User: The target is a bacterial RNA-binding S4 domain-containing protein.

Target sequence: MQFKLDGEEFITLQSLLKVAGLSDTGGGAKVAITGGEVKVDGEVELRRGKKIRAGQKVSFAGEEIEVLA

Starting antibody Fv, numbered sequentially along each chain: VH: EVQLVESGAEVKKPGSSVKVSCKASGGSFRFSVFSWVRQAPGQGLEWMGGIAPLFGEINYAQKFQGRVTITADRSTSTVYMELSGLRSEDTAVYYCARSSLNIEDNDKALWGRGTLVTVSS VL: QSVLTQPPSASGTPGQRVTISCSGSSSNMGGYDVYWYQQLPGTAPKLLIYRGDKRPSGVPDRFSGSKSGTSASLAISGLRSEDEADYYCATADYDDADEVFGGGTKLTVL

A model of the two together, with the target as the first chain:
């Protein structure tokens, strides 16, 4: 699946999981990230405020989000 | 830099409605969260509801459910709060507040100056 | 009624350290971030602390926050007369457009 930044520089990892439908709530996304369940560009990311930019890929629960400009 | 401009003070009769506007300039409207918070004279802050345009998410405090409507106009970067069935206890300053969905930018949370709504017969 | 509980008042003398508590529950602090606001008389609230312990630019480092479990605390060291104000804790999950406020604490500087 894809998310377009549409002129924004970045989106935080927490908000990305919610907007992509991989978490129903921001709090659920926070728990998943801090629990080590989320990868950014293949590496586990523990920071829910991690800035995700165009060209990066995020994986969680068997799904992948590609972030586009 | 984000700026919030709220509509001017209003005097309303009991039973009527008021619609307060909050125009945001600067920053990302899409990644904003707007809150409406009121403060009656000598009282604390009372959250009424909020809106997150990115998700189309609107949430209302239970106390105001059925009387308050919050809307956003993306083309003018303006958020509205309408409160119906006004009573004297609704006399308060009504604040809009803006925060960012991007939690690393939460340090830029900003409150408007407030709009005084006076309900008197 | 889901509320955050603050003492209604606090006081100190210039130079002292004062703490203001904020107690909640798992339902209004679990998954939510903690914020502190200062409201000087006759003005709109101003952000002092975000996400539990972080200060915005322009807020002096004598203001500090902490969170443990379902409680949060604001500390003001080196108390000054201009710190006389109302202080509110809040918790928010902005992705859900949801927020809870404490009842506020009136700080008097003696």
């Amino acid at each position: 699946m894809q998310f377009k930044l549409d002129g924004e520089e970045f989106i935080t990892l927490q908000s990305l999981l919610k907007v992509a439908g991989l978490s129903d709530t921001g709090g659920g996304a926070k728990v998943a990230i801090t629990g080590g369940e989320v990868k950014v560009d293949g590496e586990v990311e523990l920071r829910r405020g991690k800035k995700i930019r165009a060209g990066q890929k995020v994986s969680f629960a068997g799904e992948e989000i590609e972030v586009l400009a | 830099e984000v700026q919030l401009v709220e509509s001017g003070a209003e005097v309303k009769k009991p039973g009527s409605s008021v619609k307060v506007s909050c125009k945001a300039s600067g920053g990302s409207f899409r990644f904003s969260v707007f809150s409406w918070v009121r403060q009656a004279p000598g009282q604390g802050l009372e959250w009424m509801g909020g809106i997150a345009p990115l998700f189309g998410e609107i949430n209302y405090a239970q106390k105001f459910q059925g009387r308050v409507t919050i809307t956003a106009d993306r083309s003018t970067s303006t958020v509205y709060m309408e409160l119906s069935g006004l009573r004297s206890e609704d006399t308060a300053v009504y604040y809009c507040a803006r925060s960012s969905l991007n939690i690393e930018d939460n340090d830029k949370a900003l409150w408007g100056r407030g709009t005084l709504v006076t309900v008197s017969s | 009624q889901s509320v955050l509980t603050q003492p209604p008042s606090a006081s100190g003398t210039p130079g002292q350290r004062v703490t203001i508590s904020c107690s909640g529950s798992s339902s209004n602090m679990g998954g939510y971030d903690v914020y502190w606001y200062q409201q000087l008389p006759g003005t709109a609230p101003k952000l002092l602390i975000y996400r539990g312990d972080k200060r915005p630019s322009g807020v002096p480092d004598r203001f500090s926050g902490s969170k443990s479990g379902t409680s949060a605390s604001l500390a003001i060291s080196g108390l000054r007369s201009e710190d006389e104000a109302d202080y509110y804790c809040a918790t928010a999950d902005y992705d859900d457009a949801d927020e809870v406020f404490g009842g506020g604490t009136k700080l008097t500087v003696l």

Reply: All structures and binding outcomes here are computed rather than measured, and they may be mistaken.

User: The first trial is heavy R30D + light D93T. Heavy R30 hydrogen-bonds to the backbone of target K4 and L5, and light D93 to that of target G27. Does the variant outperform the starting design at binding?

Reply: No, it is predicted to underperform, so the starting design remains the reference, the best so far. The variant has no reliable placement on the target. Aspartate cannot donate hydrogen bonds as arginine does, which may matter, but either substitution could be responsible.

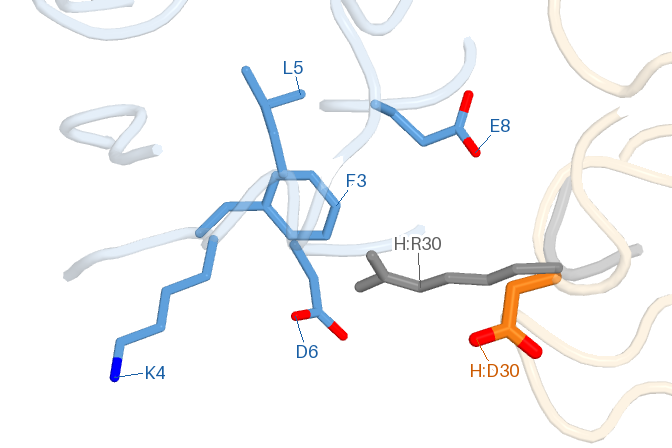
Heavy R30D with target F3, K4, L5, D6 and E8; close-ups show the old side chain in gray, the new in orange and target residues in blue. In every panel, a dashed line is a polar contact in that particular model; some don't hold up in repeat predictions, and the text doesn't count them.

User: Heavy F31 rests against target F3, E8 and I11, while light D96 forms a salt bridge with target K18 and touches T25. Is it correct to say that heavy F31L + light D96E outperforms the reference?

Reply: No, its predicted binding is far worse, and no bound arrangement emerges with confidence. Both substitutions look conservative, yet leucine offers less surface than the ring, and the longer glutamate may misplace the charge. Their effects cannot be separated.

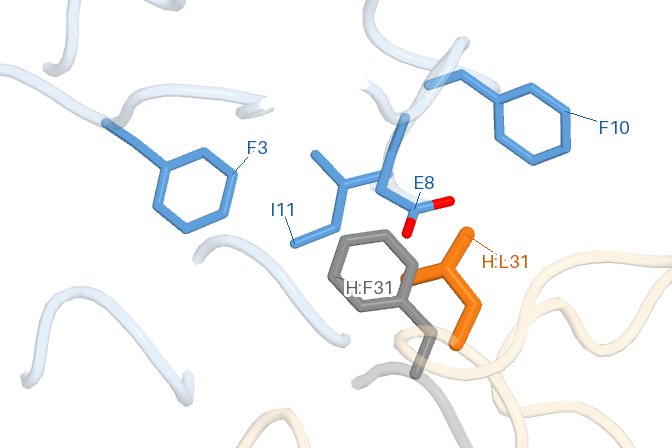
Heavy F31L with target F3, E8, F10 and I11.

User: Light R51 sits near target R48, another positive charge. Might light R51E be expected to bind more poorly?

Reply: No, predicted binding is similar, and the reference stays. Light E51 finds no lasting partner. Elsewhere, heavy R30 gains contact with target F3 and heavy E104 pairs with target K51, but heavy N102 loses its packing on target T12, as does heavy I103 on target R48 and G49. Those losses may offset any relief from repulsion.

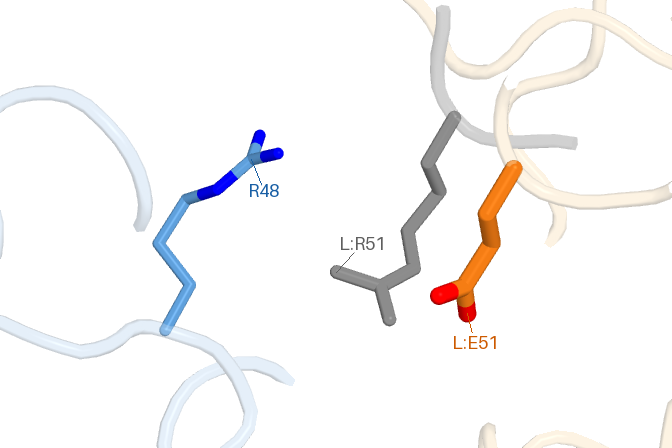
Light R51E with target R48.

User: In CDR-H3, heavy N102 lies against target F10 and T12 and hydrogen-bonds to the T12 backbone. Is heavy N102L an upgrade or a downgrade?

Reply: A large predicted downgrade, with a binding position too uncertain to describe. Leucine is close to asparagine in size, but its side chain cannot form hydrogen bonds, so this spot probably needs a polar group.

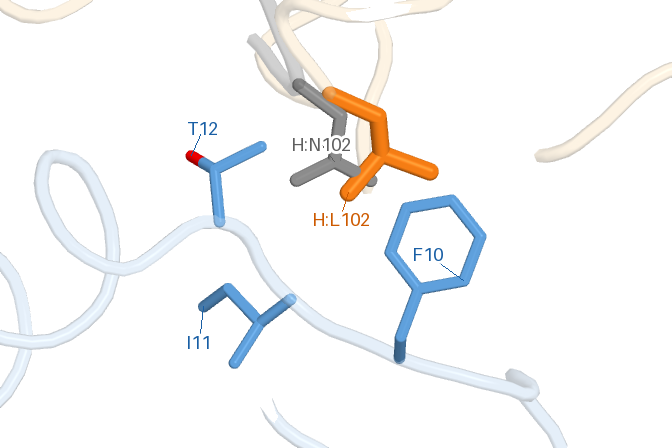
Heavy N102L with target F10, I11 and T12.

User: Say whether heavy N102D, replacing that same asparagine beside target F10 and T12, hurts or helps binding.

Reply: It helps greatly in the prediction and becomes the reference. Heavy D102 still leans on target F10, gives up the T12 contacts and forms a salt bridge with target K51. Aspartate keeps nearly the same shape while adding a charge that complements the lysine, which likely explains the gain.

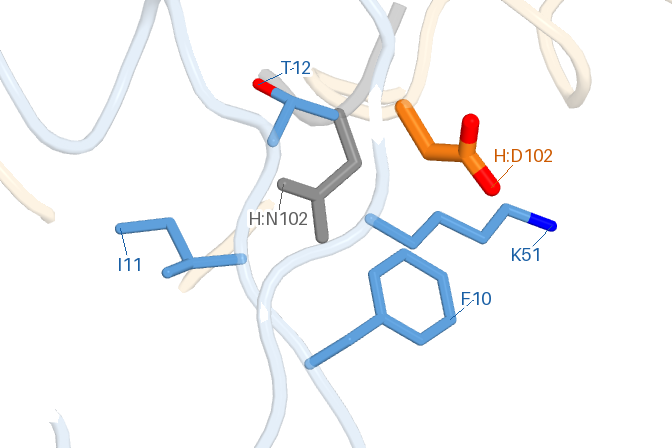
Heavy N102D with target F10, I11, T12 and K51.

User: In this reference, heavy E104 also has a salt bridge with target K51. Does heavy E104D outperform it?

Reply: No, they are predicted to perform alike, so heavy E104 stays. The shorter aspartate only grazes target K51. This bridge may be dispensable because heavy D102 already pairs with that lysine.

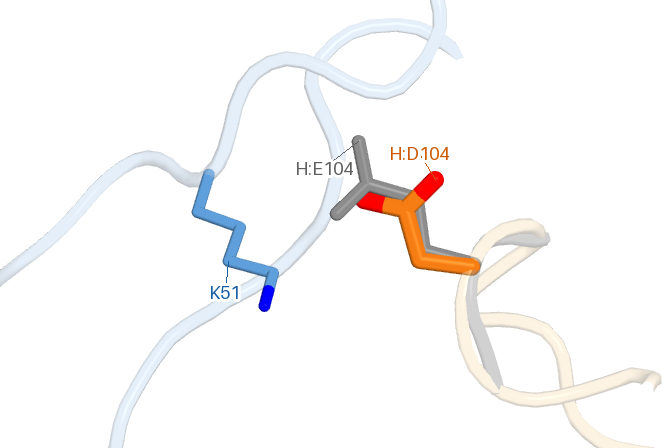
Heavy E104D with target K51.

User: Heavy L101 makes only light contact with target T12 and S15. Is it correct to say that heavy L101S outperforms the reference?

Reply: No, it is expected to underperform badly, and its placement on the target becomes uncertain. The leucine's faint contacts do not explain so large a loss. Its bulk may support the shape of CDR-H3 in a way that a small, polar serine cannot.

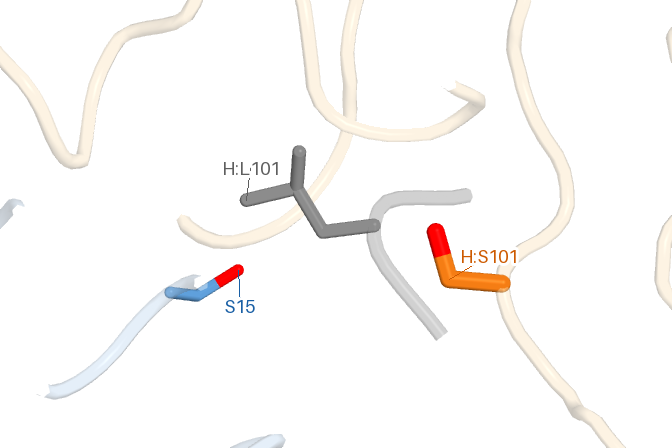
Heavy L101S, laid onto the earlier design's pose, with target S15.

User: Heavy E57 forms a salt bridge with target K18, and light D33 with target R48. Might heavy E57D + light D33R bind more poorly?

Reply: Yes, much poorer binding is expected. Heavy D57 keeps its bridge, whereas light R33 puts a positive charge beside target R48. Heavy D102 also gains contact with target T12, and light D93 loses its hydrogen bond to target G27. Turning attraction into repulsion is the likeliest cause, though light D33R is not tested alone.

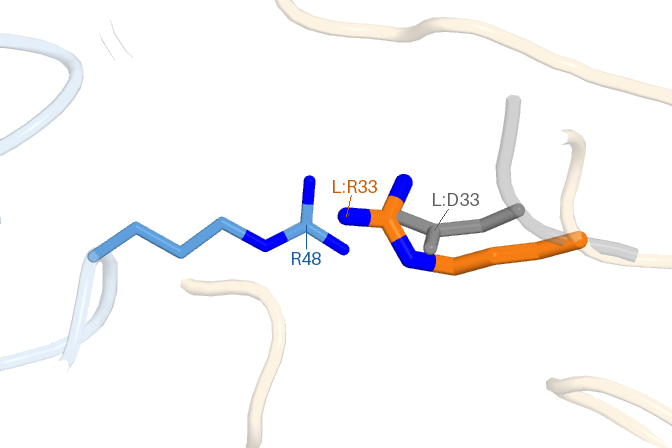
Light D33R with target R48.

User: Heavy F55 in CDR-H2 covers target S15, K18 and V19, and heavy L101 brushes target T12 and S15. Is heavy F55I + heavy L101V an upgrade or a downgrade?

Reply: A steep downgrade in predicted binding, with no trustworthy complex to inspect. Both new side chains are smaller and branch close to the backbone. The cost could come from losing the ring's broad cover, from disturbing CDR-H3, or both.

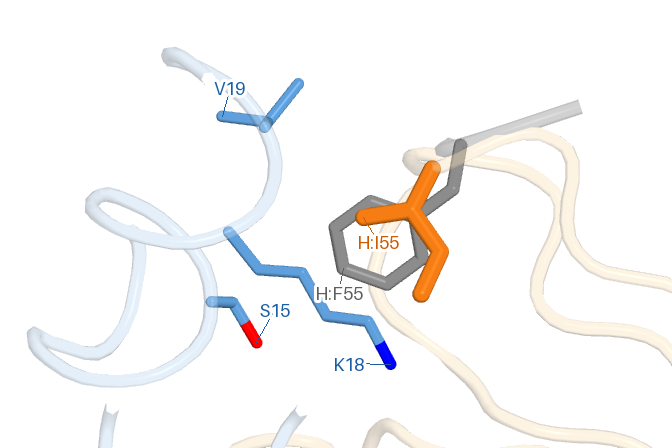
Heavy F55I with target S15, K18 and V19.

User: Say whether heavy L101M, at the same leucine near target T12 and S15, hurts or helps.

Reply: It hurts predicted binding severely. Methionine skims the same residues, while light D95 gains packing on target S15 and loses it on G26. These small shifts hardly account for the result. With serine also faring badly, leucine's particular shape seems to matter beyond its hydrophobicity.

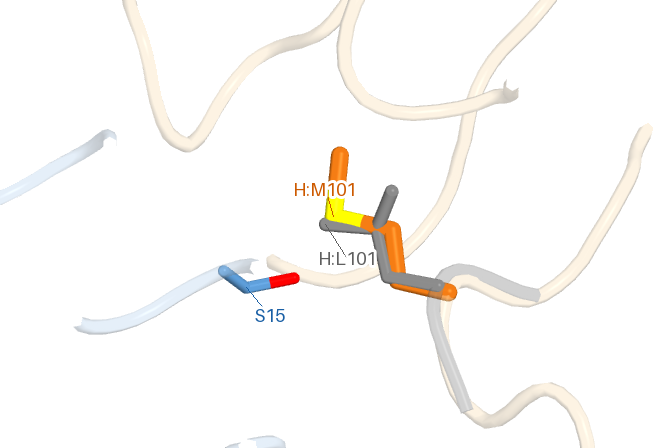
Heavy L101M with target S15.

User: Light G52 has no stable target contact. Light D95 hydrogen-bonds to target Q14 and S15, touches Q14 and G26, and bonds through its own backbone to target K18. Does light G52A + light D95I outperform the reference?

Reply: Yes, it is predicted to bind better, and both substitutions carry forward. Light A52 still has no steady partner. Light I95 nestles against target Q14, S15, K18 and G26 and keeps the backbone bond. Nonpolar packing may suit this patch better than a charge that must shed water, although the alanine could also contribute.

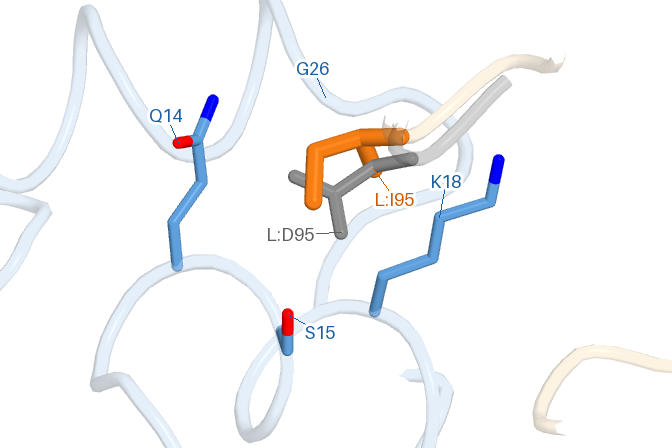
Light D95I with target Q14, S15, K18 and G26.

User: Light D98 in CDR-L3 makes no persistent contact with the target. Is it correct to say that light D98R outperforms the new reference?

Reply: Correct, as modelled, and it becomes the reference. The arginine has no persistent contact either, so the contacts leave the gain unexplained. An effect on loop shape or on the charge of this acidic loop is possible.

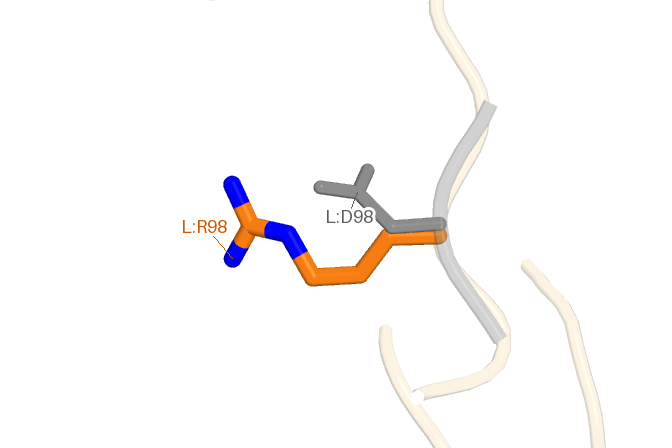
Light D98R, with no target residue close enough to draw.

User: Light D93 now only grazes target G26 and G27. Might light D93P be expected to bind more poorly?

Reply: No, better binding is expected, and the substitution is kept. Light P93 just reaches target G26, but its neighbor, light Y94, gains packing on target G26 and G27. Heavy F31 picks up target F3, while light I95 loses its backbone bond to target K18. Proline restricts the backbone and may hold CDR-L3 so that the tyrosine fits better.

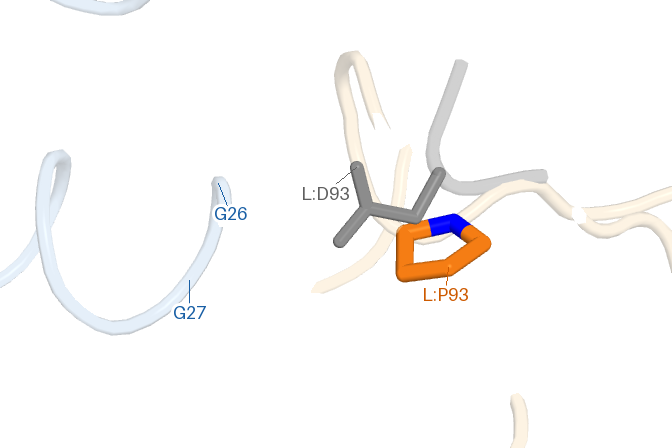
Light D93P with target G26 and G27.

User: Heavy F31 sits against target F3, E8 and I11. Is heavy F31V an upgrade or a downgrade?

Reply: A predicted downgrade. Valine retains contact with target E8 but loses F3 and I11. It is probably too short to reach the hydrophobic patch that the ring covers.

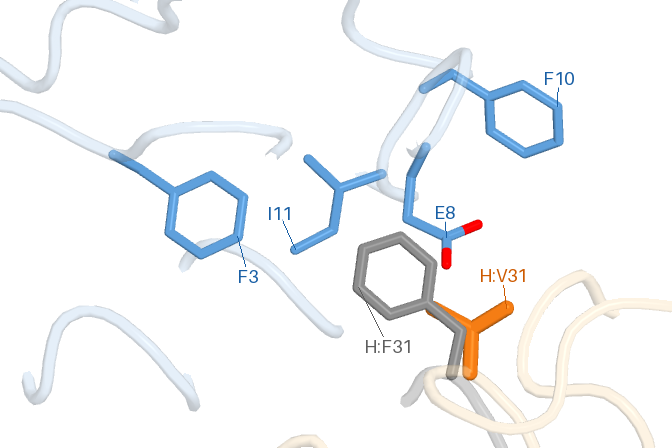
Heavy F31V with target F3, E8, F10 and I11.

User: In CDR-H1, heavy S28 hydrogen-bonds to target E8, and heavy R30 to the backbone of target K4 and L5. Say whether heavy S28Q + heavy R30H hurts or helps.

Reply: It hurts computed binding a great deal. Heavy Q28 keeps the bond to target E8, packs against E8 and F10, and bonds to the F10 backbone, but heavy H30 has no stable hold on the target. Losing arginine's long reach may outweigh the added contacts, though the glutamine could carry its own cost.

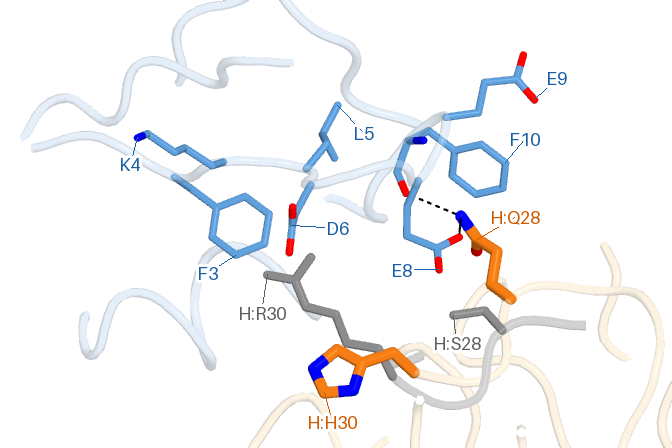
Heavy S28Q + heavy R30H with target F3, K4, L5, D6, E8, E9 and F10.

User: Heavy L101 still lightly touches target T12 and S15. Light Y94 lies against target Q14, G26, G27, K30 and R48 and hydrogen-bonds to K30. Does heavy L101Y + light Y94F outperform the reference?

Reply: No, it is predicted to underperform by a wide margin. Heavy Y101 only brushes target F10 and T12. Light F94, lacking the hydroxyl, loses the bond to target K30 and the Q14 contact. Heavy E104 gains a salt bridge with target R47, and heavy R30 loses its bond to target K4. The hydroxyl may matter, but replacing heavy L101 is costly enough in other trials to be a plausible cause by itself.

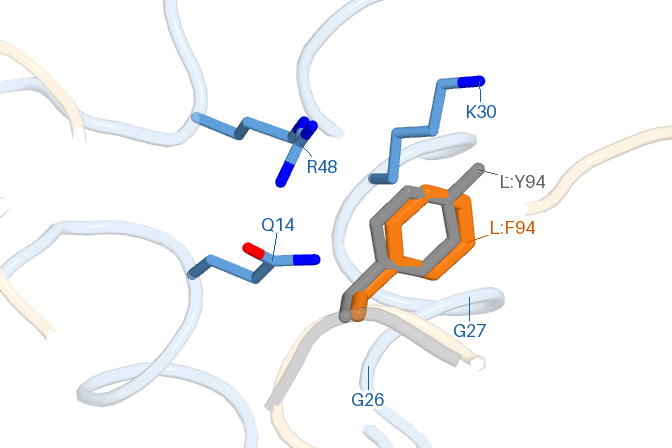
Light Y94F with target Q14, G26, G27, K30 and R48.

User: Which design is best overall?

Reply: The one carrying heavy N102D + light G52A + light D93P + light D95I + light D98R. It is predicted to bind far better than the starting design, and its interface is modelled with confidence.

Final sequence: VH: EVQLVESGAEVKKPGSSVKVSCKASGGSFRFSVFSWVRQAPGQGLEWMGGIAPLFGEINYAQKFQGRVTITADRSTSTVYMELSGLRSEDTAVYYCARSSLDIEDNDKALWGRGTLVTVSS VL: QSVLTQPPSASGTPGQRVTISCSGSSSNMGGYDVYWYQQLPGTAPKLLIYRADKRPSGVPDRFSGSKSGTSASLAISGLRSEDEADYYCATAPYIDAREVFGGGTKLTVL

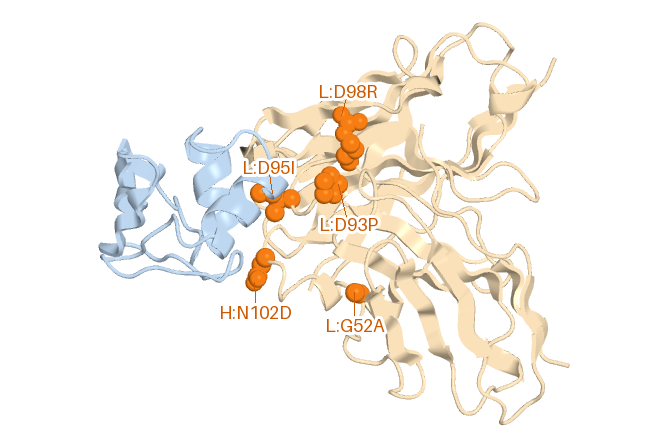
The whole final complex, with the target in pale blue, the binder in pale orange and the side chains that differ from the start as orange spheres.

User: What does this target want from a binder?

Reply: The predictions favor acidic side chains facing its basic ones: heavy E57 and light D96 at target K18, and light D33 at target R48. Aspartate at heavy 102 gives the largest gain, although its salt bridge with target K51 is absent from the final model, where it rests on target F10. Along the target's N-terminal stretch, heavy S28 bonds to E8, heavy R30 to the K4 and L5 backbone, and heavy framework R74 pairs with D6.

They also favor substantial aromatic or nonpolar side chains for packing: heavy F31 on target F3 and I11, heavy L54 and F55 around target V19, heavy I103 on target R48 and G49, and light Y94 and I95 around target Q14 and G26. Light P93 and R98 appear to help indirectly.

They argue against replacing heavy L101, however slight its contacts, shrinking heavy F31 or putting leucine at heavy 102. With less certainty, since the evidence comes from paired substitutions, they also discourage a positive charge at light 33 and giving up heavy R30 or F55.